Tuning a minibinder against a Sulfobacillus thioesterase

The starting design is a 72-residue minibinder that lays three strands and one of its two helices against a thioesterase from Sulfobacillus.

Target: MSSSSFSPVVGLKGKAQWTVSSQHLAESFGNDGVPVLATPMLLDLMEIAADQAVRPVMPEDWISVGVSANLKHLKLTPEGFTLWAEAVVVAIDRQKIEFQIKVYDNLDLVGEAEHSRFCMPKQRLDDQIQHKRARLSAETRG

Starting design: GADIFLNREGGKPIVILEKDGREKSHEISPEELQELLELLREVAEEKERGNEKEARRVYRRAERLAARIVNQ

Predicted complex (target, then binder):
Amino acid sequence: MSSSSFSPVVGLKGKAQWTVSSQHLAESFGNDGVPVLATPMLLDLMEIAADQAVRPVMPEDWISVGVSANLKHLKLTPEGFTLWAEAVVVAIDRQKIEFQIKVYDNLDLVGEAEHSRFCMPKQRLDDQIQHKRARLSAETRG
Amino acid sequence: GADIFLNREGGKPIVILEKDGREKSHEISPEELQELLELLREVAEEKERGNEKEARRVYRRAERLAARIVNQ
């Protein structure tokens, strides 16, 4: 596949899997006494699955970044359970890719999301970072 | 039948074929990836037209390609 082309497909799927460990629990994020999967970590797994779906069709020097998520955390998952995330491309607007994502544990559907990501050359992101840093320097100089 | 996933392991593109809770995976060459993507694009086009039966037929061709790859 040419590294210069970006040709995503509706229906393209990616997956990600974790075993829930102490670092994934809400109590590890300051919600003391809540020893179950933290909602931010559920979203992180969802984003990993979505990136996996498009990674093979992106040129090597490209990345994807999250734009939005409409997330539902439906069921709790304790430590030691396994999570499976599956992301499906449902719409494409040039470099903006929309996904439907579902996450299951060993027993239940535990989460779902509508999520969008923007795929672009890494250099474009680096340029954006540099421009933002330059803007800060210019606006804070006397 | 089976679900086809594209992922990356160790910096290399892979295909995962999952059926009945069991999965096999294998590296996918650029040529194989292009062929698979063309089939999946055809599935999407047939679904857009409302041709679910034809979309399933094309998807089975994609499944057979993925199966050949993961059983190498």

The binder's first strand runs along the target's Leu12 to Lys15, with a backbone hydrogen bond from Leu6 to the target's Lys13. Binder Asp3 forms a salt bridge with that lysine, while Glu18 and Glu23 pair with the target's Lys15. The first helix sets Leu33, Leu37 and Arg41 against the target's loop residues Pro56, Val57 and Val9, respectively.

All structures and outcomes here are computed, so a prediction rather than an assay decides how each variant fares. Every change is made in the binder, on the best design so far, and judged against that design.

L33F alters a first-helix leucine that rests on the target's Pro56. The variant is predicted to bind far worse. It finds no reliable placement, perhaps because the aromatic ring is too bulky for the space beside the proline.

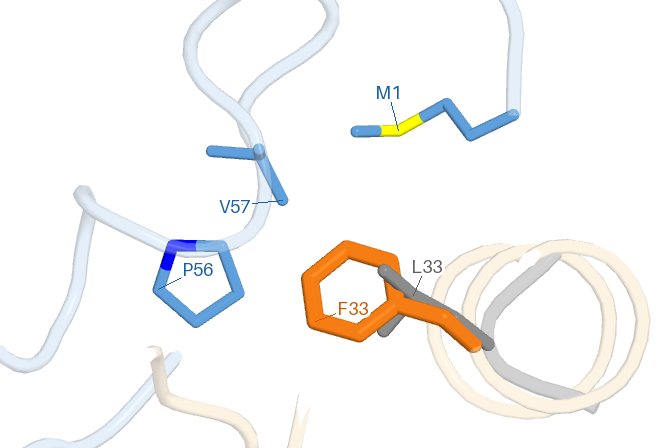
L33F on the earlier pose, with the old side chain gray, the new one orange, and target Met1, Pro56 and Val57 blue. Dashes in these pictures mark polar contacts in a single prediction; the text goes by what most predictions agree on, which may be fewer bonds.

E52K reverses a charge on the second helix, where Glu52 has no lasting contact with the target. The ranking is about the same. Lysine makes no steady contact either, although binder Pro13 settles against the target's Pro56.

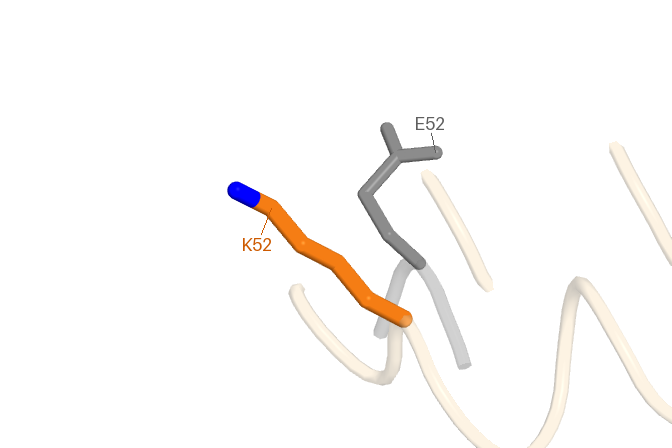
E52K, with no target residue near enough to draw.

P13T replaces that second-strand proline, which only grazes the target's Pro56 in the starting design. This variant comes out ahead in the prediction and is carried forward. Thr13 lies against Pro56, and binder Arg8 gains a salt bridge to the target's Glu60. Threonine suits strands better than proline does and may help position its neighbours.

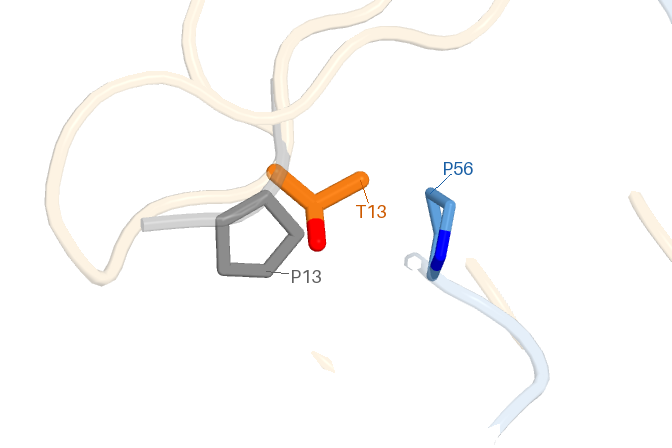
P13T beside target Pro56.

In N7W+E23Q+A44D, the original Asn7 hydrogen-bonds to the backbone of target Lys15 and touches Gln52, Glu23 pairs with Lys15, and Ala44 brushes the target's Val10. The combination ranks lower. Trp7 keeps only the Gln52 contact, Gln23 offers Lys15 a neutral hydrogen bond, and Asp44 puts a charge against Val10. Any of these could be costly.

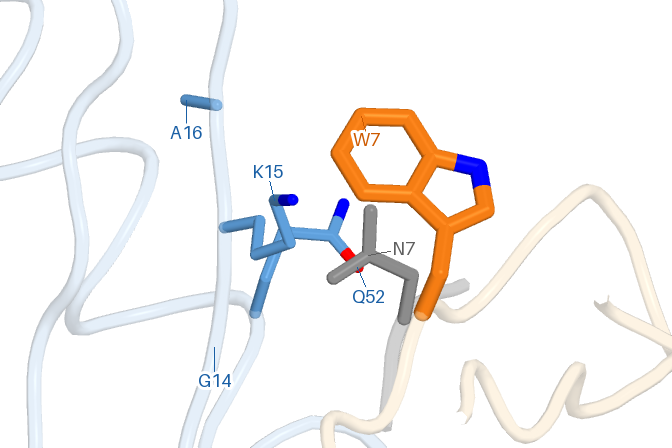
N7W among target Gly14, Lys15, Ala16 and Gln52.

L40I changes a first-helix leucine that hardly reaches the target's Val9 and Val10. Predicted binding is essentially unchanged, and the change is set aside. Isoleucine fits against Val9 and Gly11, but that closer contact brings no evident gain alone.

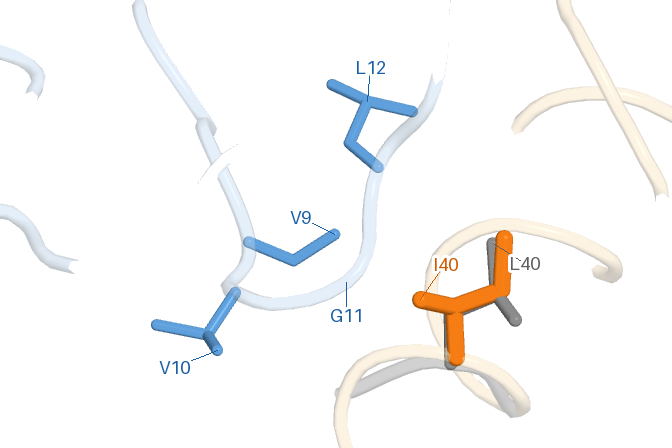
L40I with target Val9, Val10, Gly11 and Leu12.

N7Q+L37R+L40I combines that change with two others: at Asn7, which bonds to the backbone of target Lys15, and at Leu37, which leans on the target's Val57. The variant is expected to be a stronger binder and becomes the best design so far. Arg37 keeps the Val57 contact and adds a hydrogen bond to the target's Ser7, Ile40 meets Val9 and Gly11, and Gln7 only skims Gln52 and Pro56. Arginine plausibly helps by offering both a nonpolar stem and a polar tip, though no variant isolates its effect.

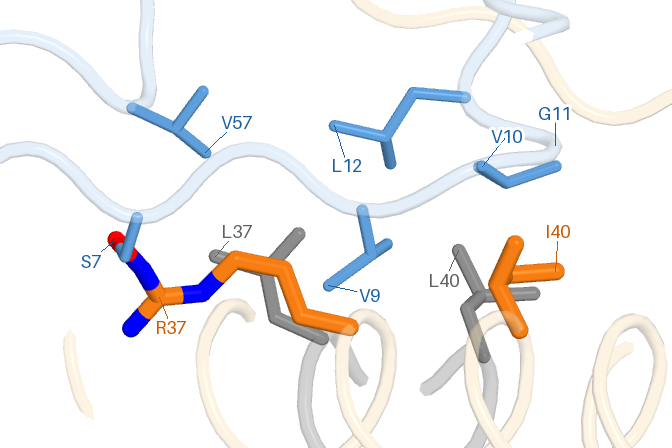
L37R and L40I with target Ser7, Val9 to Leu12, and Val57.

R8M+T13V+E18T involves Arg8, which contacts the target's Gln52, Arg55 and Glu60; Thr13, on its Pro56; and Glu18, paired with its Lys15. The variant falls far behind in the prediction, with no dependable binding position. Removing the charges behind two salt bridges is a likely cause, but the three changes cannot be separated.

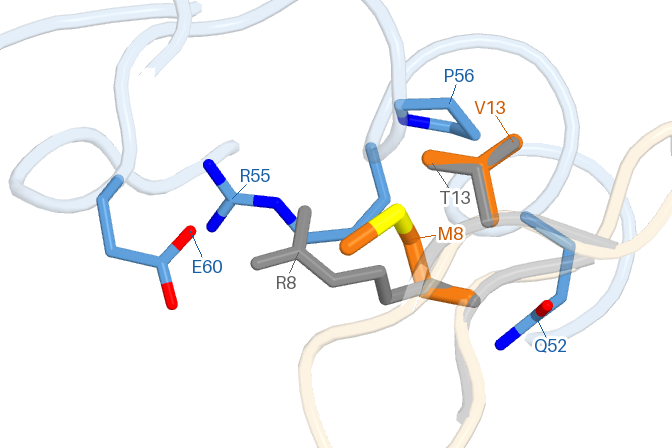
R8M and T13V on the earlier pose, near target Gln52, Arg55, Pro56 and Glu60.

R37A+I40L+A44L reworks the helix face, where Arg37 meets the target's Ser7 and Val57, Ile40 its Val9 and Gly11, and Ala44 now rests on its Val10. Together the changes are expected to reduce affinity sharply. The complex becomes uncertain. Alanine cannot reach as far as arginine, and Leu44 may crowd Val10.

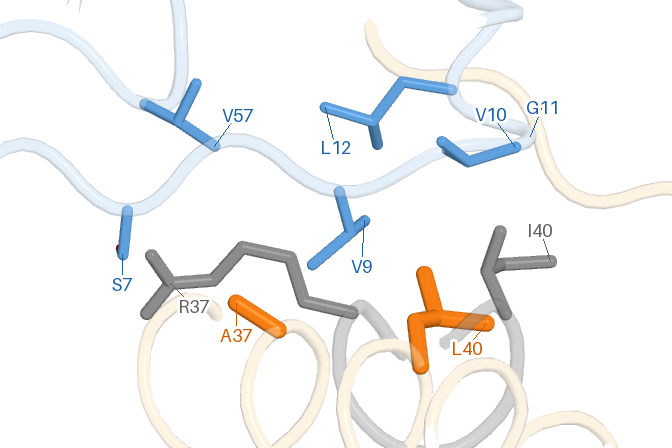
I40L and R37A with target Ser7, Val9 to Leu12, and Val57.

F5I+E18D+L33V alters Phe5, which covers the target's Lys13, Gly14, Lys15 and Glu86, along with Glu18, a partner of target Lys15, and Leu33, on target Pro56. The variant ranks much lower and has no trustworthy pose. Each replacement is smaller, so the binder may fall short of the target in several places.

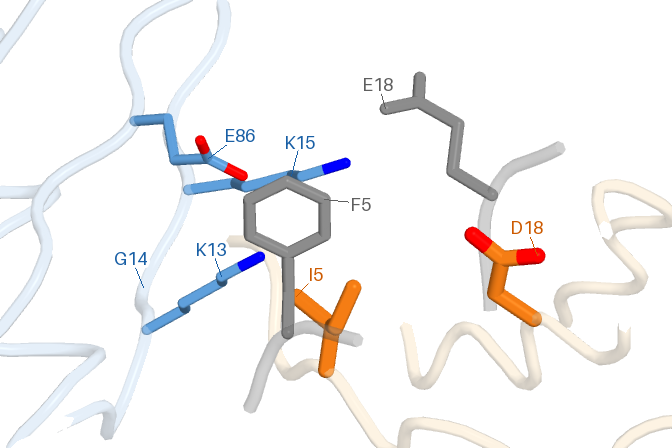
F5I and E18D with target Lys13, Gly14, Lys15 and Glu86.

D3E+F5N+I40W changes Asp3, paired with the target's Lys13; Phe5, spread over the target's strand; and Ile40, against its Val9 and Gly11. This is expected to be a far weaker binder. No convincing arrangement emerges. Asparagine lacks the ring's broad nonpolar face, and tryptophan may be too large at position 40.

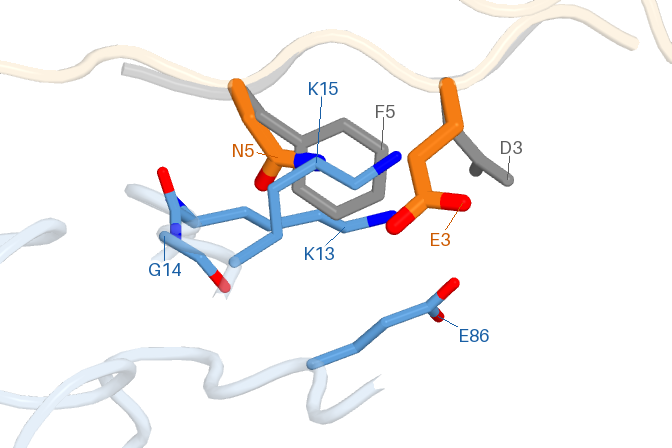
F5N and D3E on the earlier pose, with target Lys13, Gly14, Lys15 and Glu86.

H26N replaces a third-strand histidine that makes no steady contact with the target. The variant is predicted to bind much worse. Asn26 also stays clear of the target, yet the binder shifts, and its Arg8 and Ile16 lose hold of the target's Glu60 and Lys15, respectively. Direct contacts do not explain the shift; His26 may support the binder's own fold.

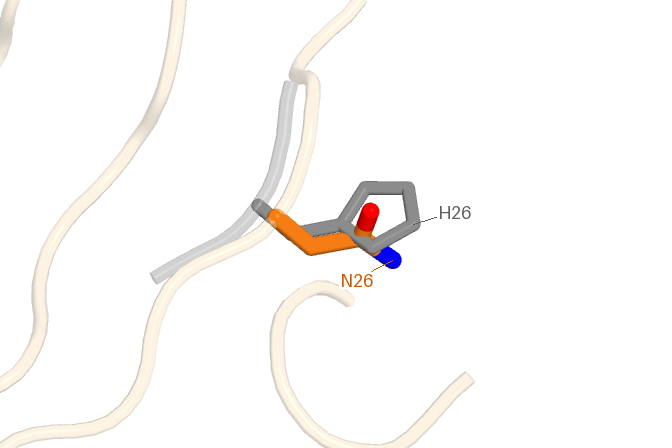
H26N with the old binder laid onto the new pose and no target residue in range.

R37L+I40L+E52K changes Arg37, on the target's Ser7 and Val57, Ile40, on its Val9 and Gly11, and the non-contacting Glu52. It comes out behind in the prediction. Leu37 keeps Val57 but loses Ser7, Leu40 makes only glancing contacts, and binder Arg8 no longer pairs with target Glu60. Since E52K and the leucine-isoleucine exchange each mattered little alone, losing Arg37 is the likeliest cause.

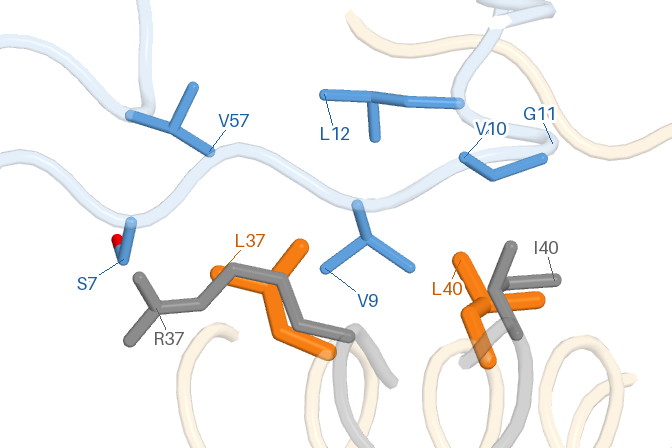
R37L and I40L with target Ser7, Val9 to Leu12, and Val57.

A44V enlarges the alanine that sits against the target's Val10. This single change is expected to reduce affinity greatly, and the binder's placement becomes unreliable. The gap probably admits little more than a methyl group, which also fits the results for variants carrying Asp44 or Leu44.

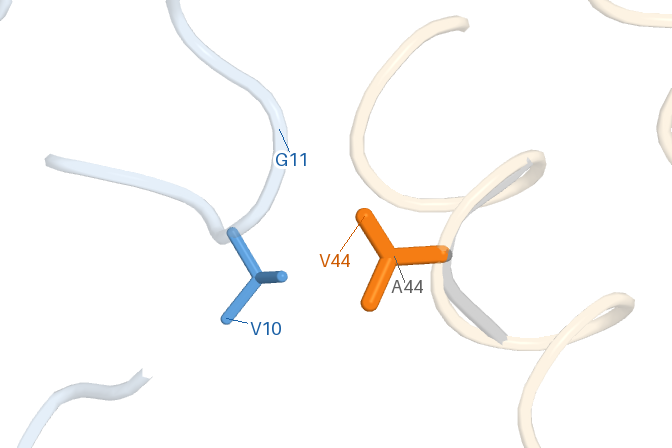
A44V on the earlier pose, beside target Val10 and Gly11.

R49A trims a first-helix arginine with no lasting target contact. The variant ranks about level and is not kept. Alanine stays off the target too, suggesting that this side chain matters little to the interface.

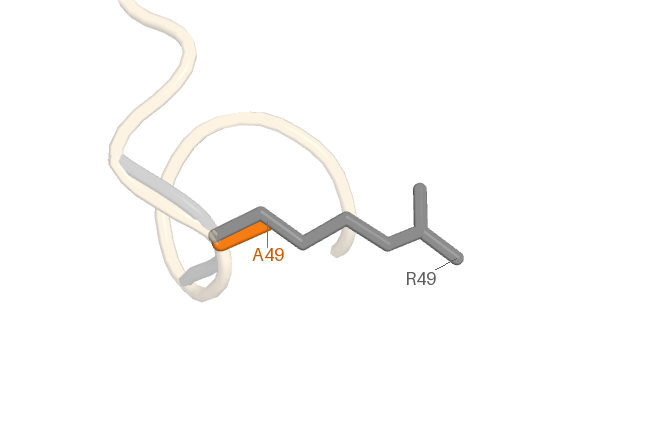
R49A, with no target residue close enough to show.

E23K reverses the charge of a third-strand glutamate paired with the target's Lys15. The variant ranks far lower, with no settled pose. Repulsion between lysines probably replaces the salt bridge, consistent with the setback for the variant carrying neutral Gln23.

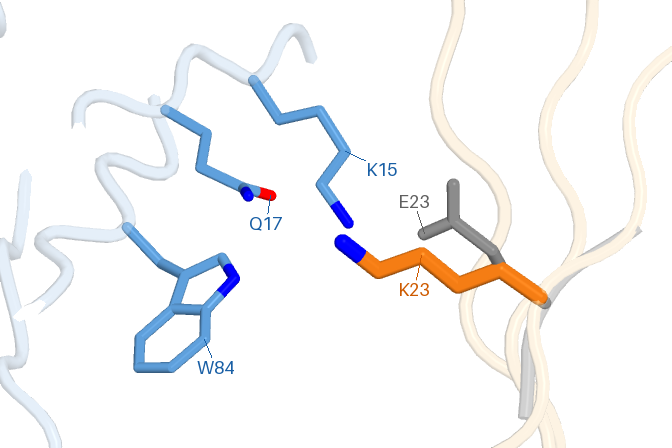
E23K on the earlier pose, near target Lys15, Gln17 and Trp84.

E52K is now tried alone on the best design so far, where Glu52 still has no steady target contact. The prediction hardly moves. Lys52 likewise finds no partner, so either charge seems acceptable here.

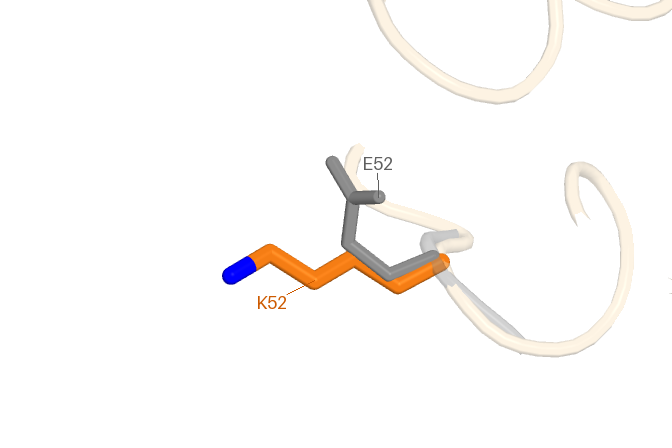
E52K, again with no target residue within drawing range.

L6S+R8Q+R37K changes Leu6, which bonds to the backbone of target Lys13 and touches Pro56, and the arginines that reach the target's Glu60 and Ser7. Predicted binding is far worse, and no clear pose remains. Serine could keep the backbone bond but offers little nonpolar surface, glutamine cannot form a salt bridge, and lysine may not reproduce arginine's hydrogen bonding.

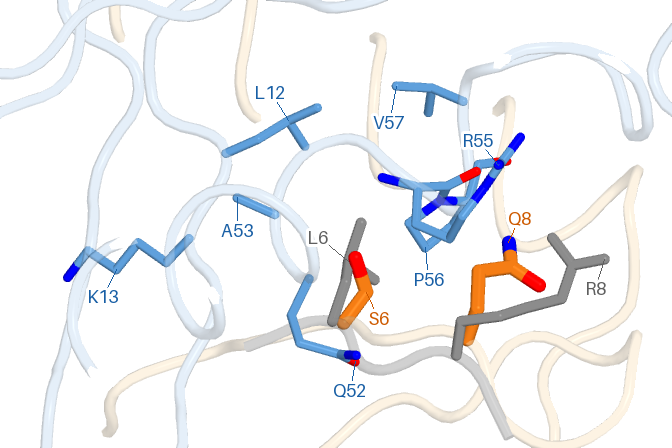
L6S and R8Q on the earlier pose, with target Leu12, Lys13, Gln52, Ala53 and Arg55 to Val57.

D3M+L6G+T13D replaces Asp3 and Leu6, which both engage the target's Lys13, and Thr13, which shares the target's Pro56 with Leu6. The variant lands far behind in the prediction. The binder adopts a different pose, with Met3 making no steady contact and both Asp13 and the Gly6 backbone hydrogen-bonding to target Gln52. Losing a salt bridge and the cover over Pro56 may release the strand from its original position.

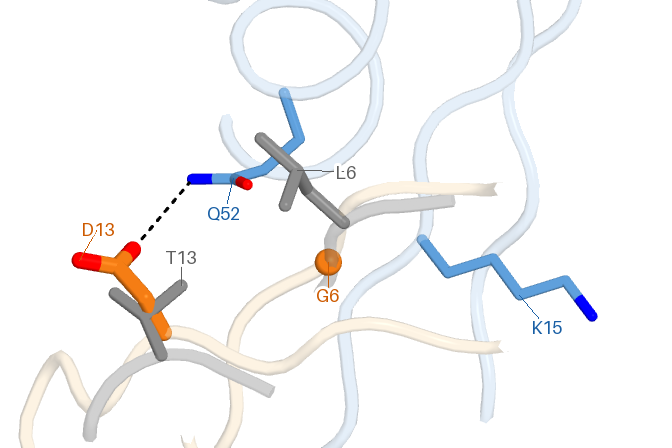
L6G and T13D near target Lys15 and Gln52, with the old binder laid onto the new pose.

The best design overall carries N7Q+P13T+L37R+L40I. It is predicted to bind far better than the starting design, with a confidently modelled interface.

Final design: GADIFLQREGGKTIVILEKDGREKSHEISPEELQELRELIREVAEEKERGNEKEARRVYRRAERLAARIVNQ

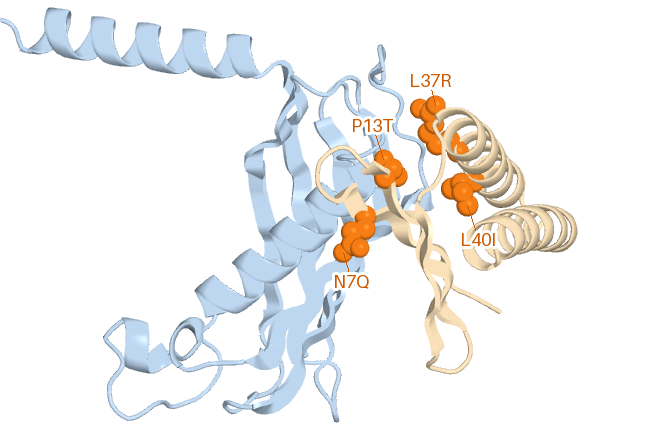
The final complex, with the target pale blue, the binder pale orange and the changed side chains as orange spheres.

The predictions favor a binder that pairs a strand with the target's backbone at Lys13 and surrounds the nearby lysines with acids: Asp3 for Lys13, and Glu18 and Glu23 for Lys15. They favor a broad ring at binder position 5, leucines at 6 and 33 and threonine at 13 around the target's Pro56, and arginines at 8 and 37 to reach its Glu60 and Ser7. Support for positions 3, 5, 6, 8, 18 and 37 comes only from combined changes.

Against the target's Val9 to Gly11, the predictions favor a medium nonpolar residue at binder position 40 and the small alanine at 44. They argue against extra bulk at 33 or 44, a positive charge at 23, and replacing His26 with asparagine, even though that residue has no steady target contact. Binder positions 49 and 52 appear tolerant of the changes tried.